Client: The target is a DUF3303 domain-containing protein from the Asgard group, possibly just one domain of it.

Target sequence: MIFMLTAWYPYPKTKEVVEKTVSASQLPDYIKKWQAFGTPDGNNGMKVYNLIMVEKDKTDEALIFISKLQSEFTVIDGYVWKIEPCMGVQDALKVLEID

Starting minibinder, 63 residues: SKIKLTEEQLAIAYAFVLQLYMQNRKKISKEKARKMIEEVDKLAEEGNSTLEEVIEAVEEIFN

Structure prediction before any mutation:
């Protein structure tokens, strides 16, 4: 399972976000990969794309874990986030009814 | 003379630490990650570093 987690926060909050990330609990083993890509987003502050790869059959557990972690980050004023499930090729073929 | 990083430039420096930590968190200790944060703090406070120089200093701690 692949999730795209997107977060935004004001430029001045970036240190707090990094410190909180470093202090957070260790990732569960079923989170196989977590790549972060940050960019300035003008008046929206920093924007971070997070591509998260999760072990098959752990989708619900990972969603709950990620969402709880992000909920803890909302104590930082101006921190907002969303999470999107991403389809692999086989999932997209099923949606399009292509075998 | 002093070099004062803009809010955006400083955010980019801390975001670079975040990127390194998240992409290498199984290999980078929390202590090394904190040292990278502290290096950004130190160089920004000293006011003698460009953003590029701050990035290079973080990379030296990472490697």
């Amino acid at each position: 399972m692949i999730f795209m987690l997107t977060a935004w926060y004001p430029y001045p909050k970036t240190k707090e976000v990094v410190e909180k990330t470093v202090s957070a609990s260790q990732l569960p083993d079923y989170i196989k990969k977590w790549q972060a890509f940050g960019t300035p987003d003008g008046n929206n502050g920093m924007k971070v794309y997070n591509l998260i790869m999760v072990e098959k059959d752990k989708t619900d557990e990972a969603l709950i874990f990620i969402s709880k972690l992000q909920s803890e980050f909302t104590v930082i004023d101006g921190y907002v986030w969303k999470i999107e499930p991403c389809m692999g090729v086989q999932d997209a073929l099923k949606v399009l009814e292509i075998d | 003379s002093k070099i004062k990083l803009t809010e955006e430039q400083l955010a980019i420096a801390y975001a670079f630490v975040l990127q390194l930590y998240m992409q290498n968190r199984k290999k980078i200790s929390k202590e090394k990650a904190r040292k990278m944060i502290e290096e950004v703090d130190k160089l920004a406070e000293e006011g003698n570093s460009t953003l590029e120089e701050v990035i290079e200093a973080v990379e030296e701690i990472f490697n």

Where does the binder sit?

Consultant: It covers a helical face of the target and the neighbouring strands. Every structure and binding outcome here is computed, and none is measured. The binder's first helix runs from target Y11 and P40, past the largely nonpolar patch of V18, T21 and V22, to the strand carrying W34 and A36. Its second helix also meets target V22, and binder D41 forms a salt bridge with target K15.

Client: What is the net effect on binding of making Y14Q, L18V and Q23D in the starting design?

Consultant: A large predicted loss. Originally, binder Y14 rests against target T14 and K15, L18 against target V18 and T21, and Q23 hydrogen-bonds to the target's A36 backbone. The variant cannot be placed reliably, so no single substitution takes the blame. The starting design remains the current lead.

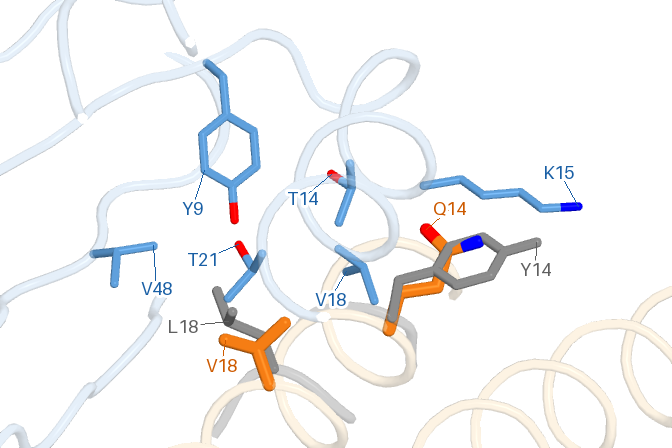
Y14Q and L18V, with old side chains gray, new ones orange, and target residues, including T14, K15, V18 and T21, blue. Throughout, dashed lines are the polar contacts of just the one model drawn; the description keeps to bonds found in a majority of the models.

Client: Does Q23N show enhanced affinity over the current lead?

Consultant: Yes, predicted affinity is enhanced. Asparagine keeps the hydrogen bond to the target's A36 backbone with a side chain one carbon shorter, which may cost less flexibility on binding. Q23N is carried forward.

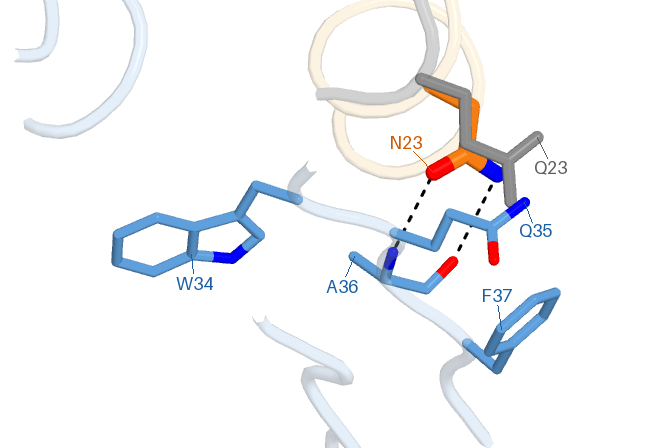
Q23N beside target W34, Q35, A36 and F37.

Client: If Y21S were the only difference from the current lead, would binding remain the same?

Consultant: No, it is expected to fall sharply. The binder's tyrosine covers target T21 and V22, whereas serine only grazes V22. Binder K30 and R34 also lose their contacts with V22, suggesting that the ring helps seat the second helix too. Y21 stays.

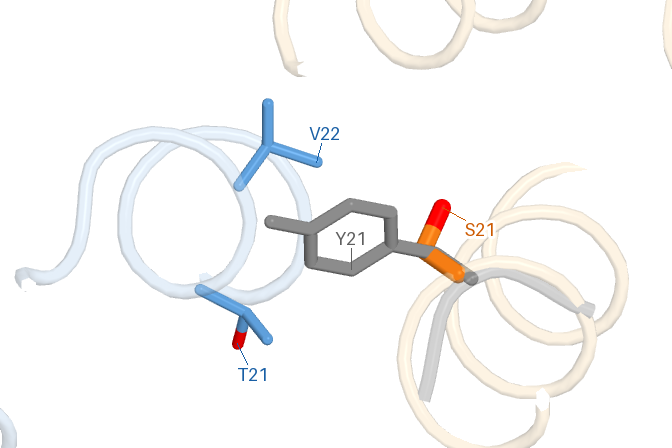
Y21S beside target T21 and V22.

Client: What is the net effect of A11W with Y14T?

Consultant: A large loss in modelled binding, with no dependable bound structure, so neither is kept. Binder A11 sits against target Y11, T14 and M46, where tryptophan may not fit, while Y14T removes the ring lying on target T14 and K15. Either could be responsible.

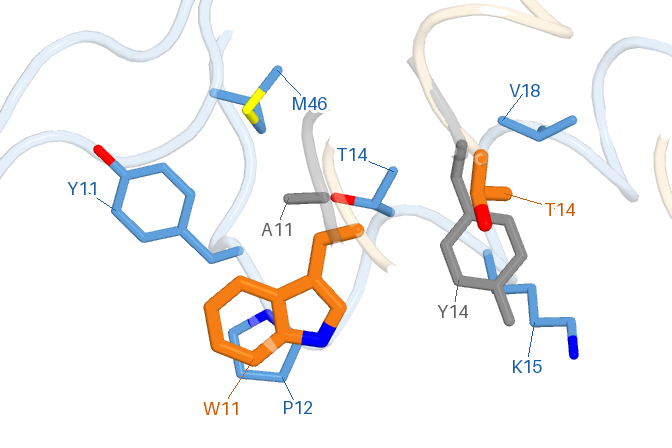
A11W and Y14T among target Y11, T14, K15 and M46.

Client: Does N23L enhance affinity?

Consultant: No, predicted affinity is diminished. Leucine touches target Q35, but its side chain cannot make asparagine's hydrogen bond to the A36 backbone. This strand seems to prefer a partner that can make that bond, and N23 stays.

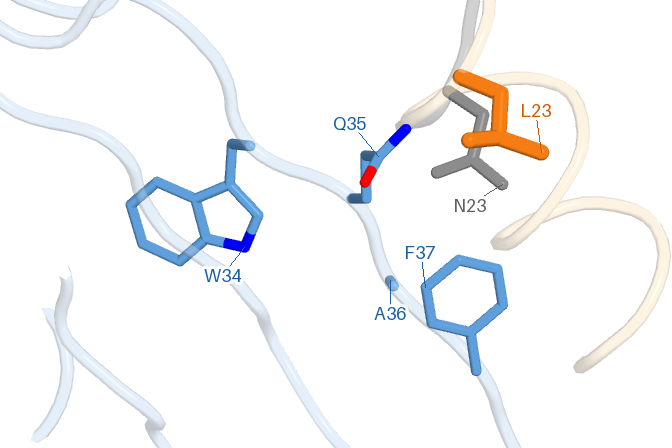
N23L beside target W34, Q35, A36 and F37.

Client: Would binding stay the same with E8L and Y21Q?

Consultant: No, it is predicted to drop steeply. Binder L8 meets target Y11 and P40 as glutamate does. Binder Q21 keeps target V22 but loses T21, and binder K30 loses hydrogen bonds to the target backbone at V22 and A24. Ring loss is a plausible cause, given Y21S, but E8L may contribute. Both are dropped.

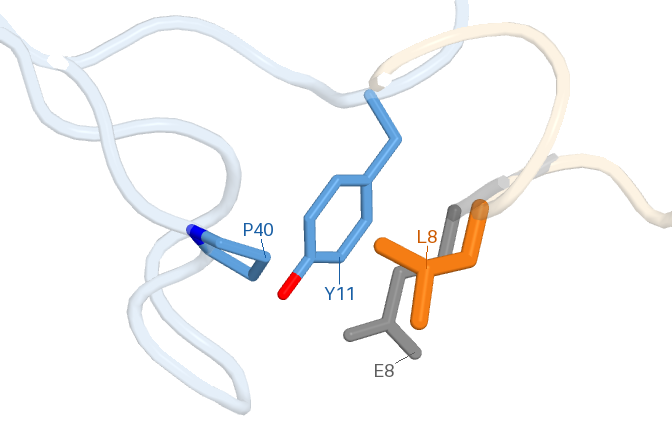
E8L beside target Y11 and P40.

Client: What is the net effect when the current lead takes L18H?

Consultant: A net gain in predicted binding. Histidine preserves leucine's contacts with target V18 and T21 and adds a hydrogen bond to T21. Threonine offers both a methyl and a hydroxyl, so a compact polar ring probably suits it better. Elsewhere, binder E7 now reaches target Y11 and P12, and binder Y14 reaches target V18. L18H joins Q23N in the current lead.

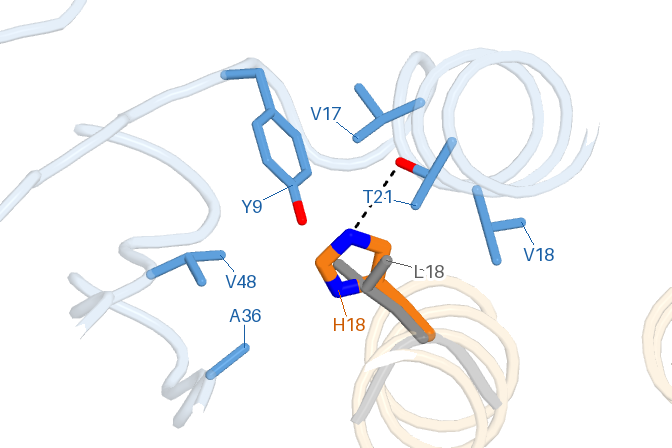
L18H among target Y9, V18, T21 and V48.

Client: Does the A11G design show enhanced affinity?

Consultant: No, computed affinity is comparable. Without alanine's methyl, contact with target Y11 and M46 becomes faint, and binder E7 leaves target Y11. Binder A15 settles against target M46, perhaps compensating. The current lead is unchanged.

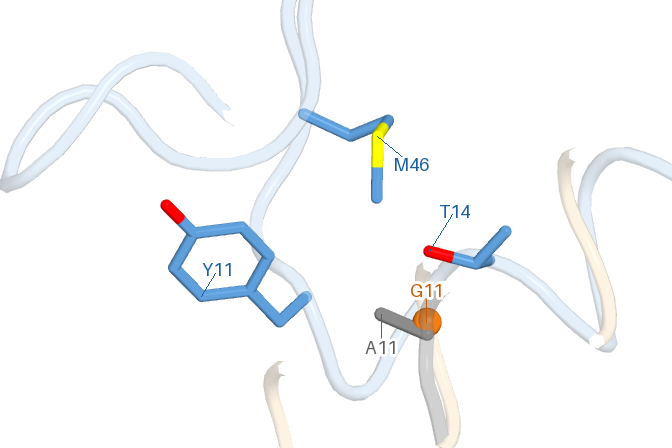
A11G beside target Y11, T14 and M46.

Client: If A15H, V17F and N23T were the only differences, would binding hold steady?

Consultant: No, a large decrease is predicted. Unlike the small alanine, binder H15 lies across the target's strands and hydrogen-bonds to the G38 backbone. Binder F17 keeps target V18 and adds V22. However, binder T23 loses the bond to target A36, binder Q19 loses its own bond to G38, and binder M22 leaves target T21. The added bulk may displace more useful contacts, though the causes cannot be separated. None is kept.

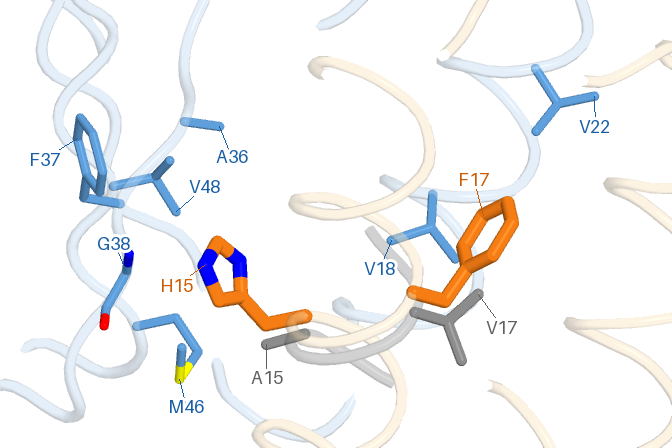
A15H and V17F among target V18, V22, F37, G38 and M46.

Client: What does Q19N do to binding overall?

Consultant: It gives a predicted net loss. Both amides hydrogen-bond to the target's G38 backbone, although binder Y14 loses contact with target V18. The shorter side chain might pull the helix slightly out of position, but the contacts do not settle this. Q19 stays.

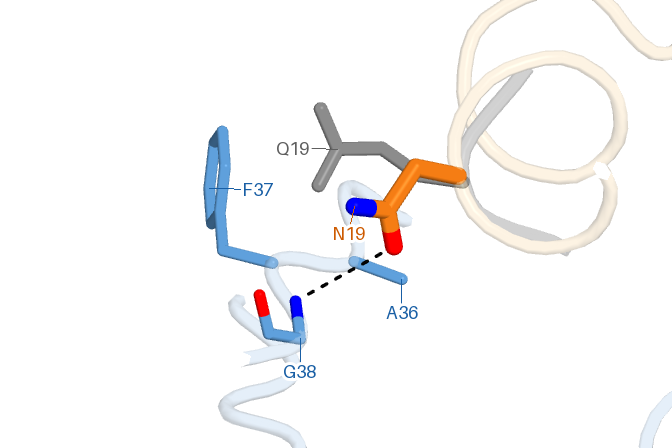
Q19N beside target A36, F37 and G38.

Client: Is affinity enhanced by R34K, in the second helix?

Consultant: No, it is modelled as comparable. Arginine and lysine are both long and positively charged, and each leans on target V22, so either seems to serve. R34 is retained.

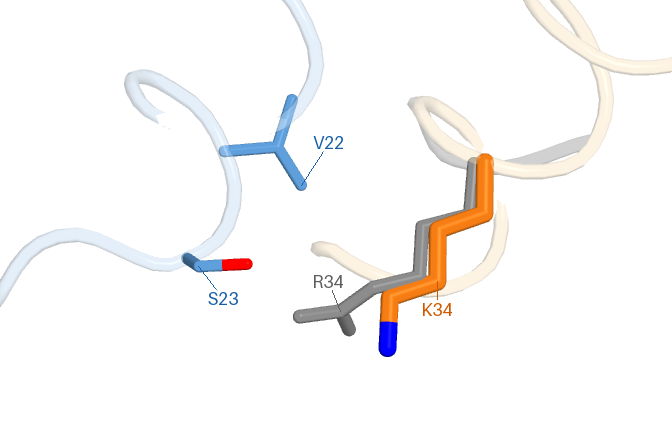
R34K beside target V22 and S23.

Client: Would binding be unchanged by H18Y, Y21Q and I37L together?

Consultant: No, it is expected to weaken greatly, and no trustworthy placement emerges. In the current lead, binder H18 hydrogen-bonds to target T21, binder Y21 covers target T21 and V22, and binder I37 meets target V18 and E19. All these positions face the same helical patch, and their effects cannot be untangled. The design is set aside.

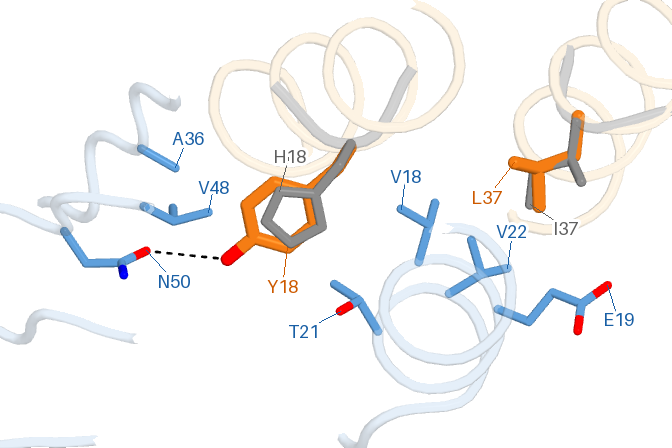
H18Y and I37L among target V18, E19, T21 and V22.

Client: What is the net effect of E7V with E8W?

Consultant: A large predicted loss. Binder V7 still meets target Y11 and P12, and binder W8 still meets Y11 and P40. However, binder I12 leaves target P40, and binder Q19 loses its bond to target G38. Added bulk or lost negative charge may shift the first helix. Neither substitution is kept.

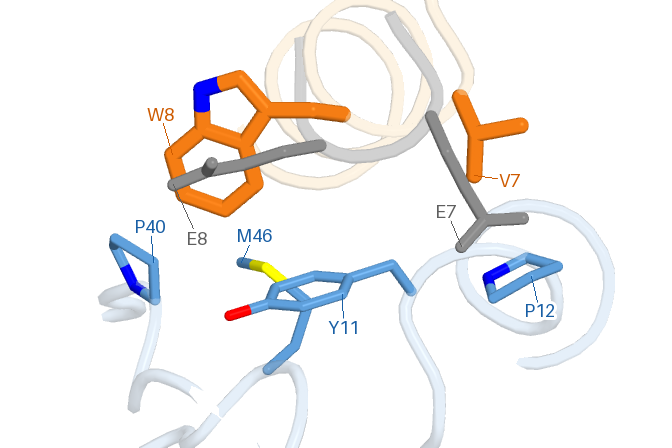
E7V and E8W beside target Y11, P12, P40 and M46.

Client: Does the design with E8D, Y14F and Y21Q show enhanced affinity?

Consultant: No, predicted affinity is greatly diminished. E8D shortens the acid lying against target Y11 and P40, Y14F takes the hydroxyl from the ring on target T14, K15 and V18, and Y21Q removes the ring over target T21 and V22. The new complex is too uncertain to read contacts from. Ring loss at binder position 21 is again a suspect, but the other substitutions cannot be cleared, and none is kept.

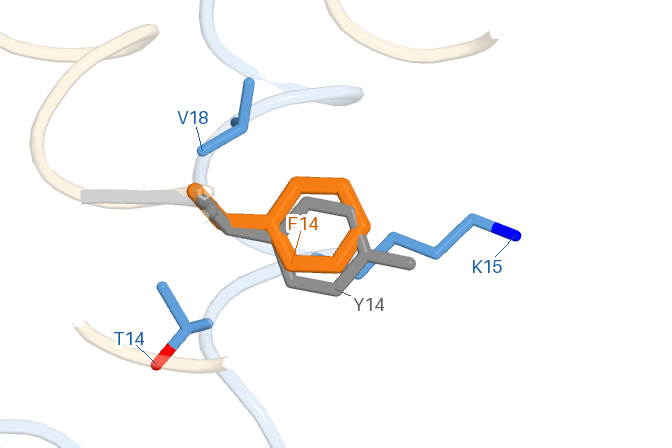
Y14F beside target T14, K15 and V18.

Client: If A15S and Y21F were the only differences from the current lead, would binding remain the same?

Consultant: No, it is predicted to increase. Phenylalanine covers target T21 and V22 as tyrosine does, so the hydroxyl appears dispensable. Serine, like alanine, only brushes target T14 and M46, and now G38 too. Binder Q19 gains contact with target F37 and binder I37 with target K15, while binder E7 loosens and K30 loses its bond to the target's V22 backbone. Neither substitution can be credited alone, and both enter the current lead.

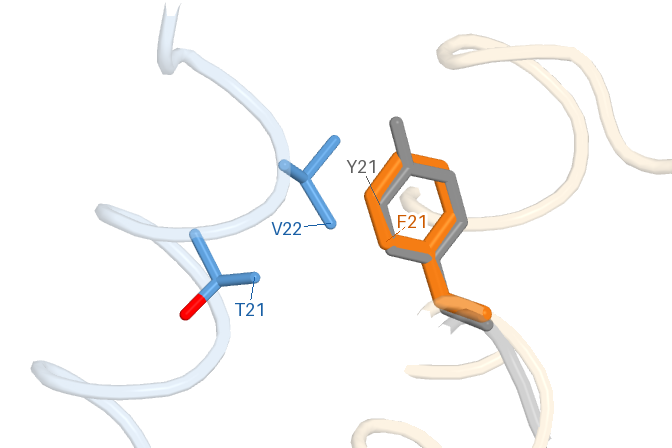
Y21F beside target T21 and V22.

Client: What is the net effect of E7D, A11G and K26E?

Consultant: A net gain in computed binding. Binder D7 rests on target P12, which glutamate only skims in the current lead. Glycine again loosens contact with target Y11, T14 and M46, while binder S15 closes in on M46. Binder position 26, in the loop, has no lasting contact with the target as either lysine or glutamate. Since A11G alone is neutral in an earlier design, the gain may come from the other substitutions or from the combination. All three are carried forward.

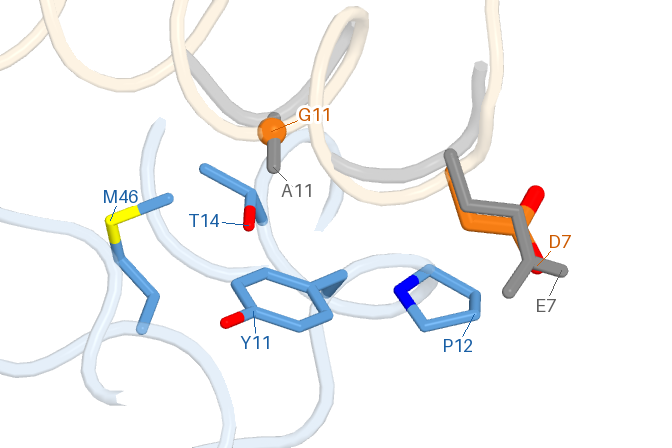
A11G and E7D beside target Y11, P12, T14 and M46.

Client: Does Y14R enhance affinity over the current lead?

Consultant: No, modelled affinity is much diminished. Arginine lies on target T14 and K15 as tyrosine does, but puts a positive charge beside that of K15. Repulsion may unsettle the wider interface: binder H18 and Q19 lose their hydrogen bonds to target T21 and G38, binder S15 leaves target M46, and binder D41 comes close to another acid, target E19. Y14 stays.

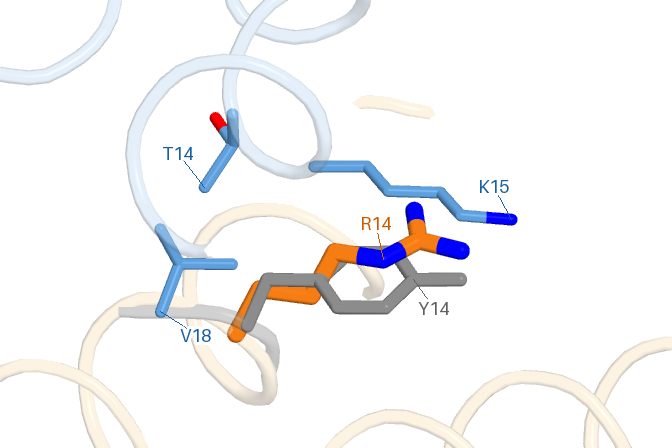
Y14R beside target T14, K15 and V18.

Client: Would binding remain the same with K42R alone?

Consultant: Yes, it is expected to stay about the same. Neither lysine nor arginine at this second-helix position touches the target consistently, and the charge is preserved. Binder V17 loses contact with target V18, at no apparent cost. The current lead keeps K42.

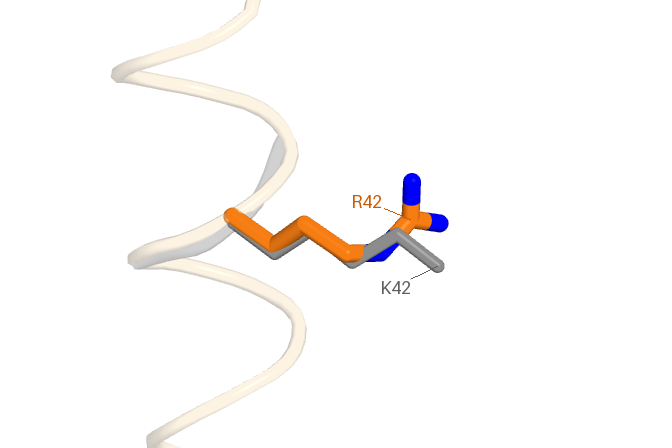
K42R, with no target residue near enough to be drawn.

Client: Which design is best overall?

Consultant: The one carrying E7D, A11G, A15S, L18H, Y21F, Q23N and K26E. It is predicted to bind far better than the starting design, and its interface is modelled with confidence.

Final sequence: SKIKLTDEQLGIAYSFVHQLFMNNREKISKEKARKMIEEVDKLAEEGNSTLEEVIEAVEEIFN

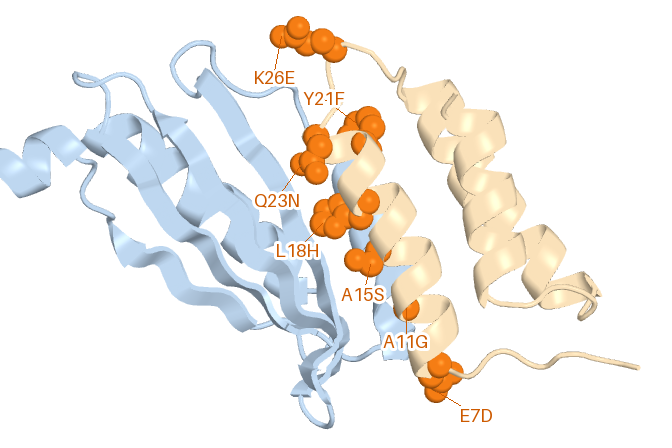
The whole final complex, with the target pale blue, the binder pale orange, and side chains that differ from the start as orange spheres.

Client: So what does this target want from a binder?

Consultant: The predictions favor a row of rings on the binder's first helix: tyrosine at 14 against target T14 and K15, histidine at 18 hydrogen-bonding to target T21, and phenylalanine or tyrosine at 21 over target T21 and V22. Along the target's strand, they favor amides of suitable length, with binder Q19 bonding to the backbone of G38 and binder N23 to that of A36. The best design also keeps binder positions 11 and 15 small near target M46, holds binder E8 against target Y11 and P40, and uses its second helix to cover target V22 and pair binder D41 with target K15.

The predictions disfavor losing the ring at binder position 21, placing a positive charge at 14, shortening the amide at 19, or trading the hydrogen bond at 23 for a nonpolar contact. Bulky side chains at binder positions 8, 11 and 15 also look risky, though they appear only alongside other substitutions.